# Designing a nanobody against the response regulator PleD

This site on PleD, a response regulator from Planctomycetota, poses a problem of mixed charge. One loop runs from a pair of arginines almost directly into a string of acidic residues, with phenylalanines and a lysine elsewhere on the surface. A charge that suits one neighbor may repel the next.

The target sequence: MTKRVLDIGNCAFDHTAIRRMLEQRFGAEVRQAHSQAQALGMLKDVDLVLVNRRMDEDDSDGMPIIEAIKSNPETAHIPVMLISNFADYQSRAEKAGAAPGFGKGEMNSPATIERLAACLGEAVR

The starting nanobody: QVQLVESGGGLVQPGRSLRLSCAASGYPVSISQSAWYRQAPGKQRELVASIIGSGITVYADSVKGRFTISRDNGKNTVYLQMNSLKPEDTAVYYCNVSDYPYWGQGTQVTVSS

A model of the two together, with the target as the first chain:
């Protein structure tokens, strides 16, 4: 079963790198959003949400998006990961109900792949 | 491979100006969240200024009106123009793109009479 990922707030360069990794490692289908309003309208049949710390479109904070997804009973079941290399932001995201996330510099690390596999199933490669 | 090289620091008197440069390779600054941070001895690294792809800028309160972040997309380079320098601005300045954990060596700015 093809897993579906929503990638929120990353610029085109970073989104392409994330999408290629998810496609290659998990056979995932990846879509992109750039704002909270756009993202909340795209959650149907999504298996994992990735939220950048700051939105590429307007530099707004990604944390409210995590909070919105996790506070809504209809969407709270969807795993959410914060994308950040800063440990304090990752801790805040986990307290809001996110799964352990990753930073862009460790996108292909064994730890990141393991975290993604917990949400998407075993890597295809 | 993302590489960032900071330059343009130096020793200057209070009230003078410096322009810092951050040459990036392996990452396009034109669409990135680019930022300058600084770290004084014994202190945590702090955000000084940032600019995103659309051109929106953010500044620390301590530098507003004195510092200007900009970029040259053709050279893949981010700049920090620092005017009216104060001793409190003394630090090593680092650039960063899109919260990547890759930092250059930094460039030292020392403001002293």
């Amino acid at each position: 079963m093809t897993k579906r990922v929503l990638d929120i707030g990353n610029c085109a360069f970073d989104h392409t790198a994330i999408r290629r990794m998810l496609e290659q490692r998990f056979g995932a289908e990846v879509r992109q959003a750039h704002s909270q309003a756009q993202a909340l309208g795209m959650l149907k049949d999504v298996d994992l949400v990735l939220v950048n710390r700051r939105m590429d479109e307007d530099d707004s904070d990604g944390m409210p998006i995590i909070e919105a997804i996790k506070s809504n009973p209809e969407t709270a079941h969807i795993p959410v990961m914060l994308i950040s290399n800063f440990a304090d932001y990752q801790s805040r995201a986990e307290k809001a109900g996110a799964a352990p996330g990753f930073g862009k510099g460790e996108m292909n690390s064994p730890a990141t792949i393991e975290r993604l596999a917990a949400c998407l199933g075993e890597a295809v490669r | 491979q993302v590489q960032l090289v900071e330059s343009g620091g130096g020793l200057v008197q209070p009230g003078r100006s410096l322009r810092l440069s951050c040459a990036a390779s392996g990452y396009p600054v034109s669409i990135s969240q680019s930022a300058w941070y600084r770290q004084a001895p014994g202190k945590q690294r702090e955000l000084v200024a940032s600019i995103i792809g659309s051109g929106i800028t953010v500044y620390a309160d301590s530098v507003k009106g004195r510092f200007t972040i900009s970029r040259d997309n053709g050279k893949n380079t981010v700049y920090l123009q620092m005017n009216s320098l104060k001793p409190e601005d003394t630090a090593v300045y680092y650039c960063n793109v899109s919260d990547y954990p890759y930092w250059g060596q930094g460039t030292q700015v020392t403001v002293s009479s």

Residues are numbered sequentially along each chain, not by an antibody scheme. At the start, the binder's CDR1 loop rests on target C11, F13, D14 and R54, while CDR2 meets target D58 and D59. CDR3 forms a salt bridge to target R53 and also reaches D14, N85, F86, K104 and G105.

Every structure and binding outcome here is computed, not measured. Each mutant is built on and compared with the reference, the best design so far. Mutations always refer to the binder.

1. S98->D/Y102->F, both in CDR3, is estimated to bind far more weakly than the reference. S98 only grazes target D14 and K104, and Y102 grazes target G105. The mutant has no reliable modelled pose, so its contacts are unknown. An aspartate beside target D14 could be repelled, though the hydroxyl lost at 102 may also matter.

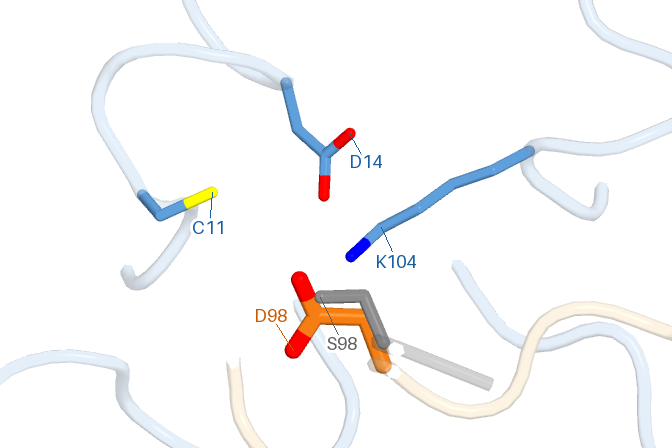
S98->D near target C11, D14 and K104, with the old side chain gray, the new one orange and target residues blue. Only one of the repeated predictions is pictured each time, with dashes for its possible hydrogen bonds; a bond that most other predictions lack is treated as absent in the text.

2. Y27->W/I31->F in CDR1 brings a steep decline in predicted affinity. Y27 lies against target F13 and D14 and hydrogen-bonds to D14, while I31 sits against target C11 and F13. No convincing pose emerges for the mutant. Larger rings may crowd this patch, and tryptophan lacks the tyrosine hydroxyl.

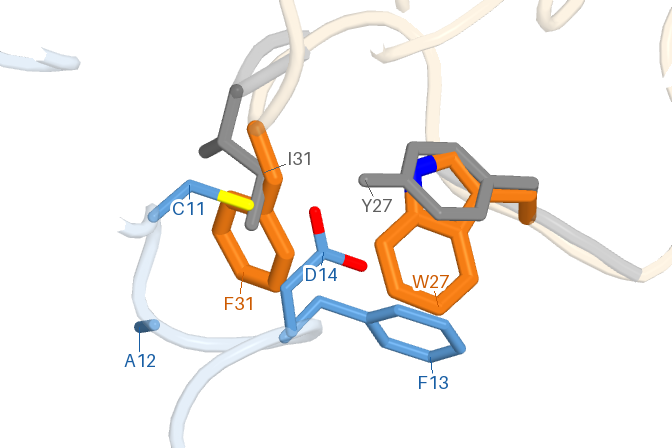
Y27->W/I31->F laid onto the earlier design's pose, beside target C11, F13 and D14.

3. With V58->H/Y100->G, the binder plausibly holds the target better, according to the model. In CDR2, H58 hydrogen-bonds to target D59, which valine scarcely reached. In CDR3, glycine gives up tyrosine's hydrogen bond to target D14 and its packing on D14 and K104. Meanwhile, binder Y37 meets target F86, and binder D99 gains packing on target R53 and a hydrogen bond to S84. Removing the ring may let the loop settle, though either mutation could be responsible. This becomes the reference.

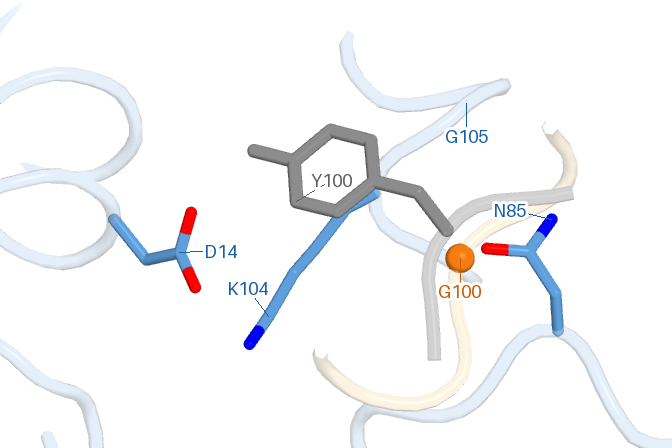
Y100->G with target D14, N85, K104 and G105.

4. For I56->V/P101->A, the computed verdict is a gain. V56 in CDR2 loses isoleucine's packing on target D58 and just brushes D59. A101 rests on target K104, where proline lay against N85 and G105. Binder Q33 loses target R54, and binder D99 loses target S84. The contacts do not explain the gain, although alanine may free the CDR3 backbone. Both mutations carry forward.

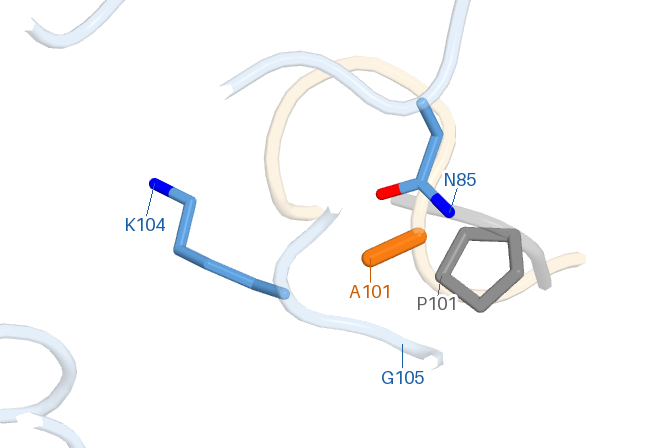
P101->A with target N85, K104 and G105.

5. The interaction made by I52->A/H58->V is predicted to lose much of the reference's strength. I52 in CDR2 spans target D58 and D59, whereas alanine reaches only D59. Position 58 now makes only glancing contact with target R54 and D59, as either histidine or valine. Binder Q33 regains target R54, but alanine may be too small to fill the space along the acidic loop.

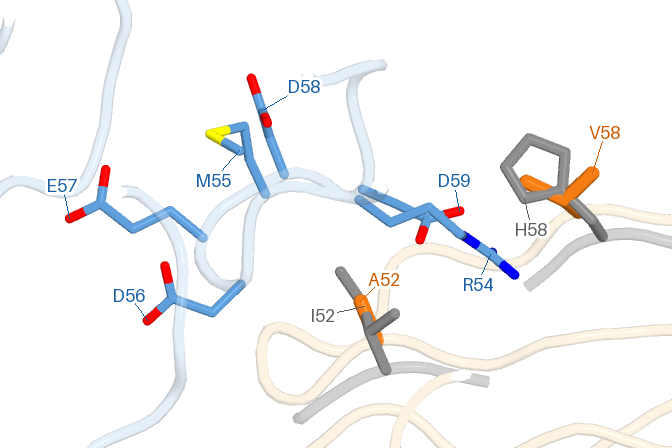
I52->A/H58->V beside the target loop from R54 to D59.

6. A101->L has a much lower estimated affinity than the reference. Leucine keeps the contact with target K104 and adds N85, but framework residue Y37 loses its hold on target F86. This lone mutation suggests that extra bulk at 101 shifts the binder at the expense of aromatic packing elsewhere.

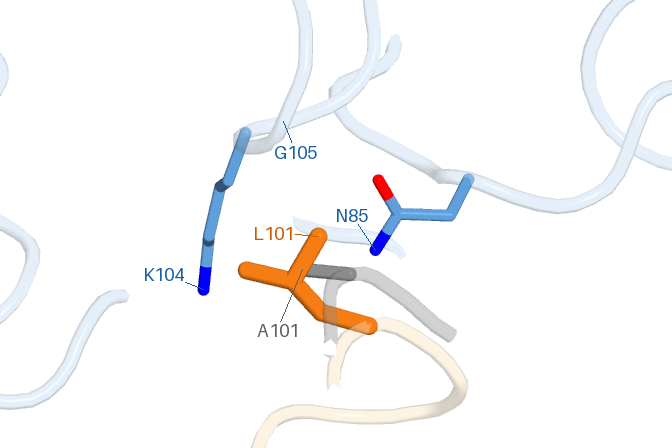
A101->L with target N85, K104 and G105.

7. D99->A/A101->R produces a sharp drop in modelled affinity. D99 supplies the salt bridge to target R53 and lies against F86, while A101 touches target K104. The mutant cannot be placed with confidence. Removing a favorable charge pair and putting a long cation beside a lysine could both hurt.

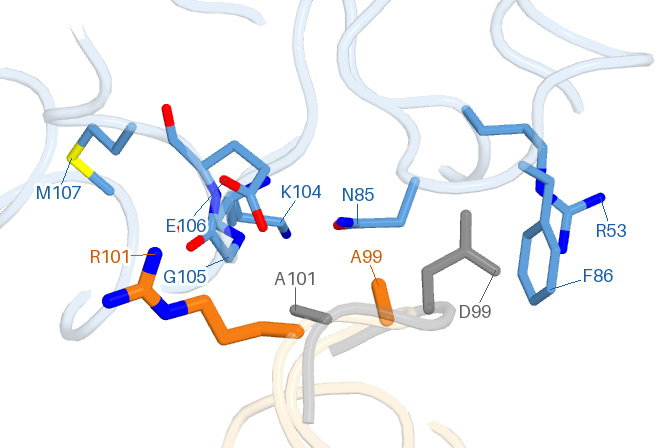
D99->A/A101->R laid onto the earlier design's pose, near target R53, F86 and K104.

8. Given S98->R/D99->A, the binder is expected to hold the target less well. In the reference, S98 hydrogen-bonds to target D14 and K104, and D99 pairs with target R53. The mutant adopts a different pose, with R98 forming a salt bridge to target E94 and touching target P100, and binder A99 meeting the target's own A99. The new charge pair apparently does not repay the loss of the original site.

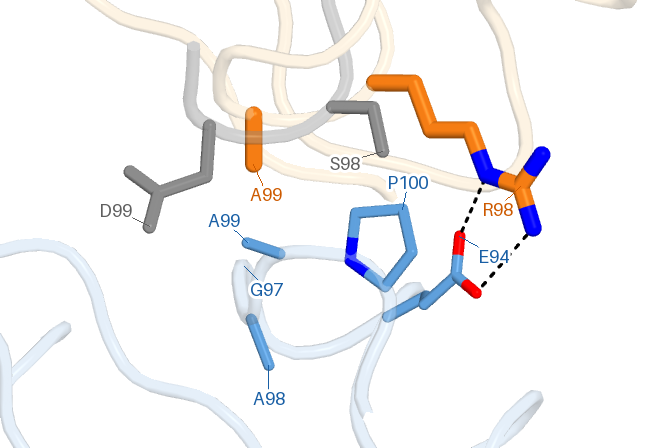
S98->R/D99->A with the old binder laid onto the new pose, near target E94, A99 and P100.

9. S50->R comes out as a predicted gain. Serine at this CDR2 position has no lasting target contact, while arginine reaches target D59 and forms a salt bridge. It also comes close to the like charges of target R53 and R54, but the attraction seems to outweigh that cost. R50 joins the reference.

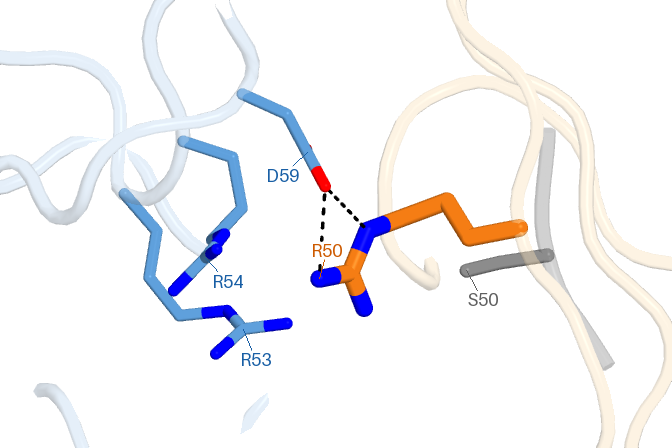
S50->R with target R53, R54 and D59.

10. With S32->Y in CDR1, the modelled interaction is far weaker. Serine only skims target C11, and the tyrosine mutant yields no trustworthy pose. There may simply be no room for a ring, a reminder that light contact need not mean empty space.

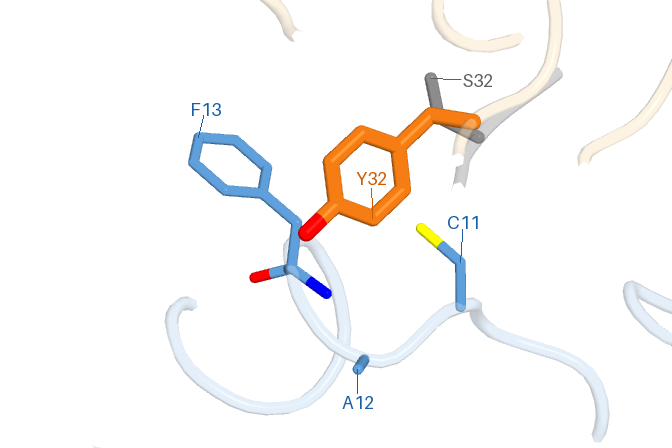
S32->Y with target C11, A12 and F13.

11. The estimated affinity of I52->T/G100->Y falls well below the reference's. T52 trades packing on target D58 for D56 and hydrogen-bonds to its backbone, and binder G53 and S54 also bond to D56. Y100 presses on target N85 and F86, which glycine hardly touched. However, binder S98 loses its hydrogen bond to target K104, and binder W103 loses target F86. The restored ring may disturb CDR3, or a polar side chain may suit 52 poorly.

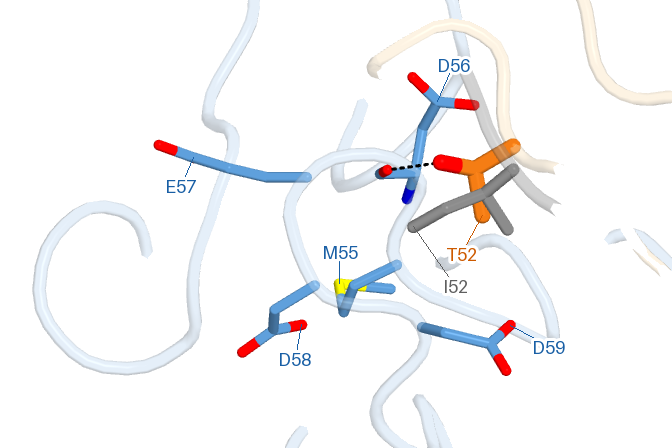
I52->T beside the target loop from M55 to D59.

12. S98->A/A101->P is likely to bind much worse, going by the model. A98 cannot make serine's hydrogen bonds to target D14 and K104, and P101 shifts contact from target K104 back to N85 and G105. Binder D99 gains hydrogen bonds to target S84 and N85, so the contacts give no clear explanation. Proline's rigidity at 101 is a suspect, since mutant 4 improves with its removal.

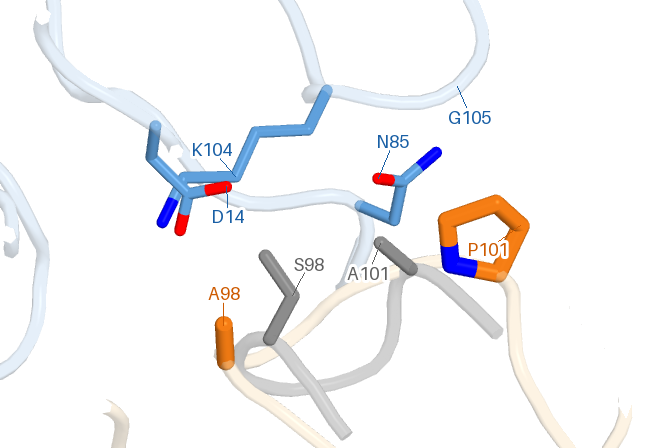
S98->A/A101->P with target D14, N85, K104 and G105.

13. The computed result for I52->K/S54->N is a large loss. Lysine might seem a natural partner for target D56, E57, D58 and D59, but it only brushes them, forming no salt bridge and giving up isoleucine's packing. N54 loses serine's faint contact with target E57. At 52, fit probably matters more than opposite charge.

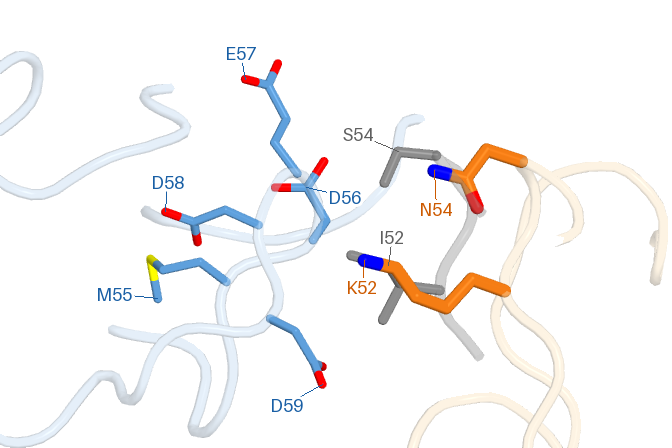
I52->K/S54->N beside target D56, E57, D58 and D59.

14. P28->W/R50->Y greatly weakens the predicted interaction. P28 in CDR1 sits against target F13, and R50 pairs with target D59. The model finds no dependable pose for the mutant. Tyrosine cannot replace the salt bridge, and tryptophan may overfill the space beside F13.

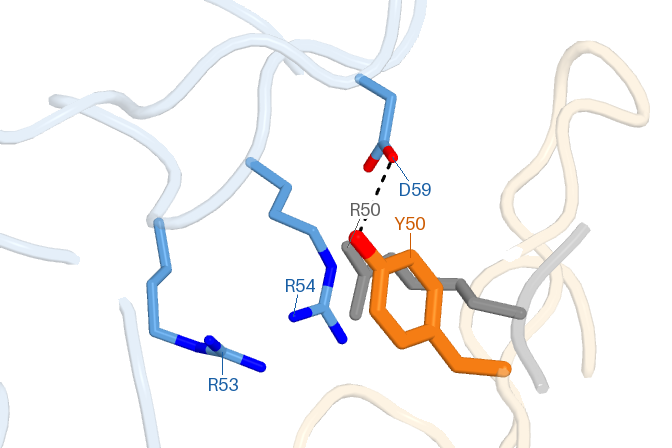
R50->Y with target R53, R54 and D59.

15. D99->N/G100->E is estimated to have lower affinity than the reference. N99 gives up the salt bridge to target R53 and instead hydrogen-bonds to the backbone of R54. E100 takes over the bridge, touches target F86 and bonds to S84, while binder Y102 gains target G105. The charge pair survives, so its geometry, or glycine's flexibility at 100, may be what is missing.

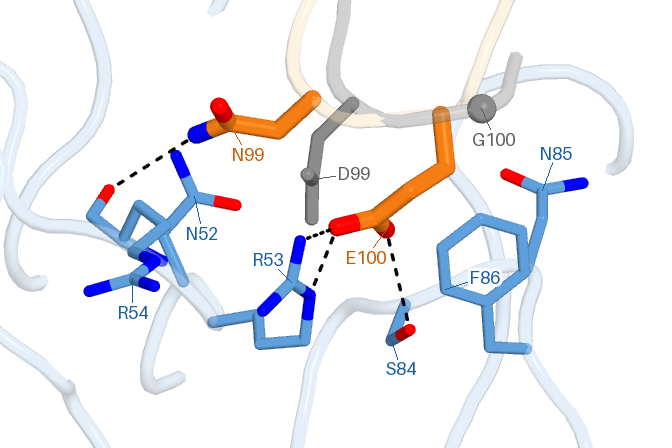
D99->N/G100->E with target R53, R54, S84 and F86.

16. For I31->V/Y102->R, predicted affinity shows no real departure from the reference. Valine loosens the contact with target F13, and arginine, like tyrosine, only grazes target K104 and G105. Gains elsewhere, including binder D99 with target S84 and F86, may offset lost packing of binder Y27 on target D14 and the lost bond from binder S98 to target K104. Neither mutation is kept.

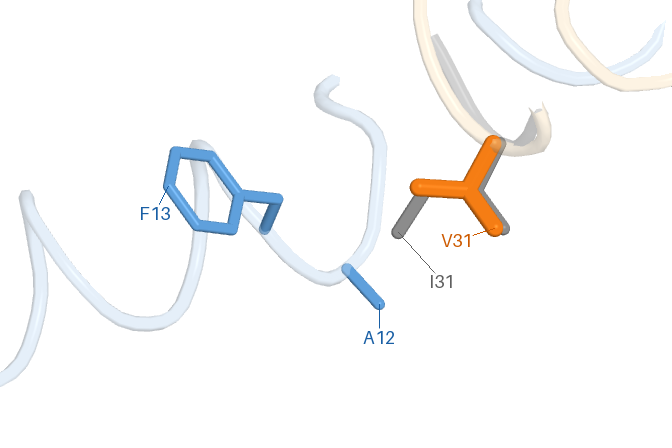
I31->V with target A12 and F13.

17. With I52->V/S98->P in place, the model expects tighter binding. V52 keeps target D59 and exchanges D58 for D56. Binder S54 gains a backbone hydrogen bond to target D56, while binder Q33 bonds to the backbone of target R54 and binder R50 packs against R54. P98 rests on target K104 without serine's hydrogen bonds, so those appear dispensable. Valine may let CDR2 sit closer, and proline may stiffen CDR3 usefully, but their effects cannot be separated. This becomes the reference.

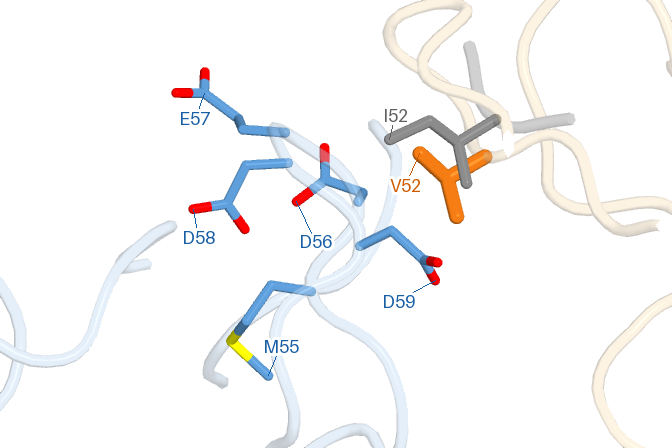
I52->V beside the target loop from M55 to D59.

18. G53->Q/V56->Y registers as a heavy predicted loss. G53 lies lightly against target D56, whereas glutamine reaches over to target C11 and bonds to the backbone of A12. Y56 touches target D58, as valine does in the reference. Binder Q33 and S54 lose hydrogen bonds to the target backbone at R54 and D56, respectively, suggesting that added bulk pushes the binder off this loop.

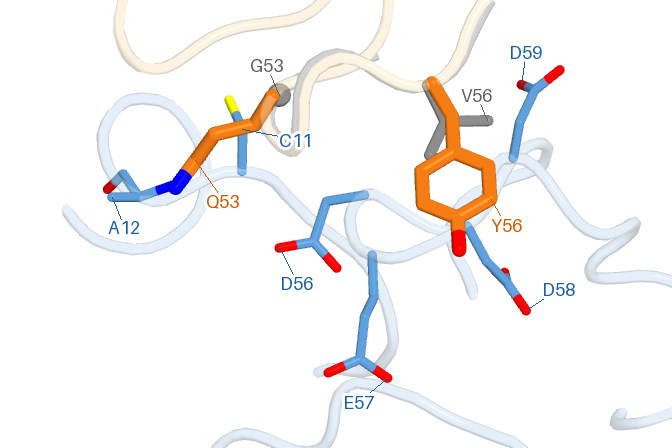
G53->Q/V56->Y with target C11, A12, D56 and D58.

The best design overall is mutant 17, which carries S50->R/I52->V/I56->V/V58->H/S98->P/Y100->G/P101->A. It is predicted to bind far better than the starting nanobody, with a confidently modelled interface.

Its sequence: QVQLVESGGGLVQPGRSLRLSCAASGYPVSISQSAWYRQAPGKQRELVARIVGSGVTHYADSVKGRFTISRDNGKNTVYLQMNSLKPEDTAVYYCNVPDGAYWGQGTQVTVSS

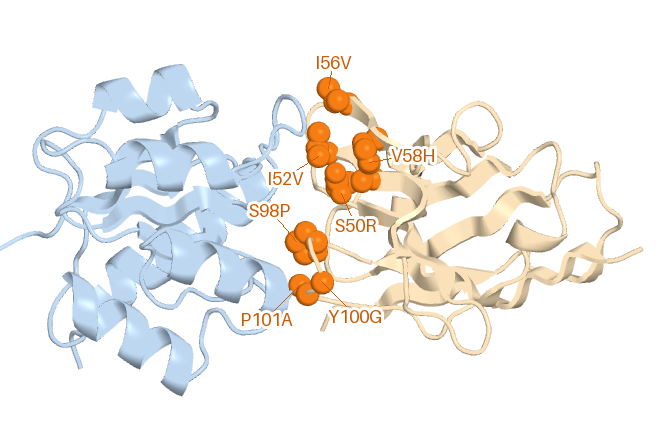
The whole final complex, with the target pale blue, the binder pale orange and side chains that differ from the start as orange spheres.

What does this target want from a binder? The predictions favor well-placed complementary charges: an aspartate at binder position 99 for target R53, and an arginine at 50 for target D59. Every mutant that replaces D99 fares worse, though each carries another mutation too.

Along the target's acidic loop, they favor compact side chains, with valines at binder 52 and 56 and glycine at 53. These appear to leave room for binder Q33 and S54 to bond to the target backbone. In CDR3, the preferred arrangement is proline at 98 and alanine at 101 against target K104, with glycine at 100. Most of these choices arrive in pairs, so their individual value is less certain than that of R50.

The favored designs also keep ring contacts, with binder Y27 and P28 on target F13, Y27 bonding to target D14, and framework Y37 and W103 on target F86. The predictions argue against larger rings in CDR1, bulk at 100 or 101, and alanine, threonine or lysine at 52. Here, a new contact seems worth having only when the rest of the interface stays seated.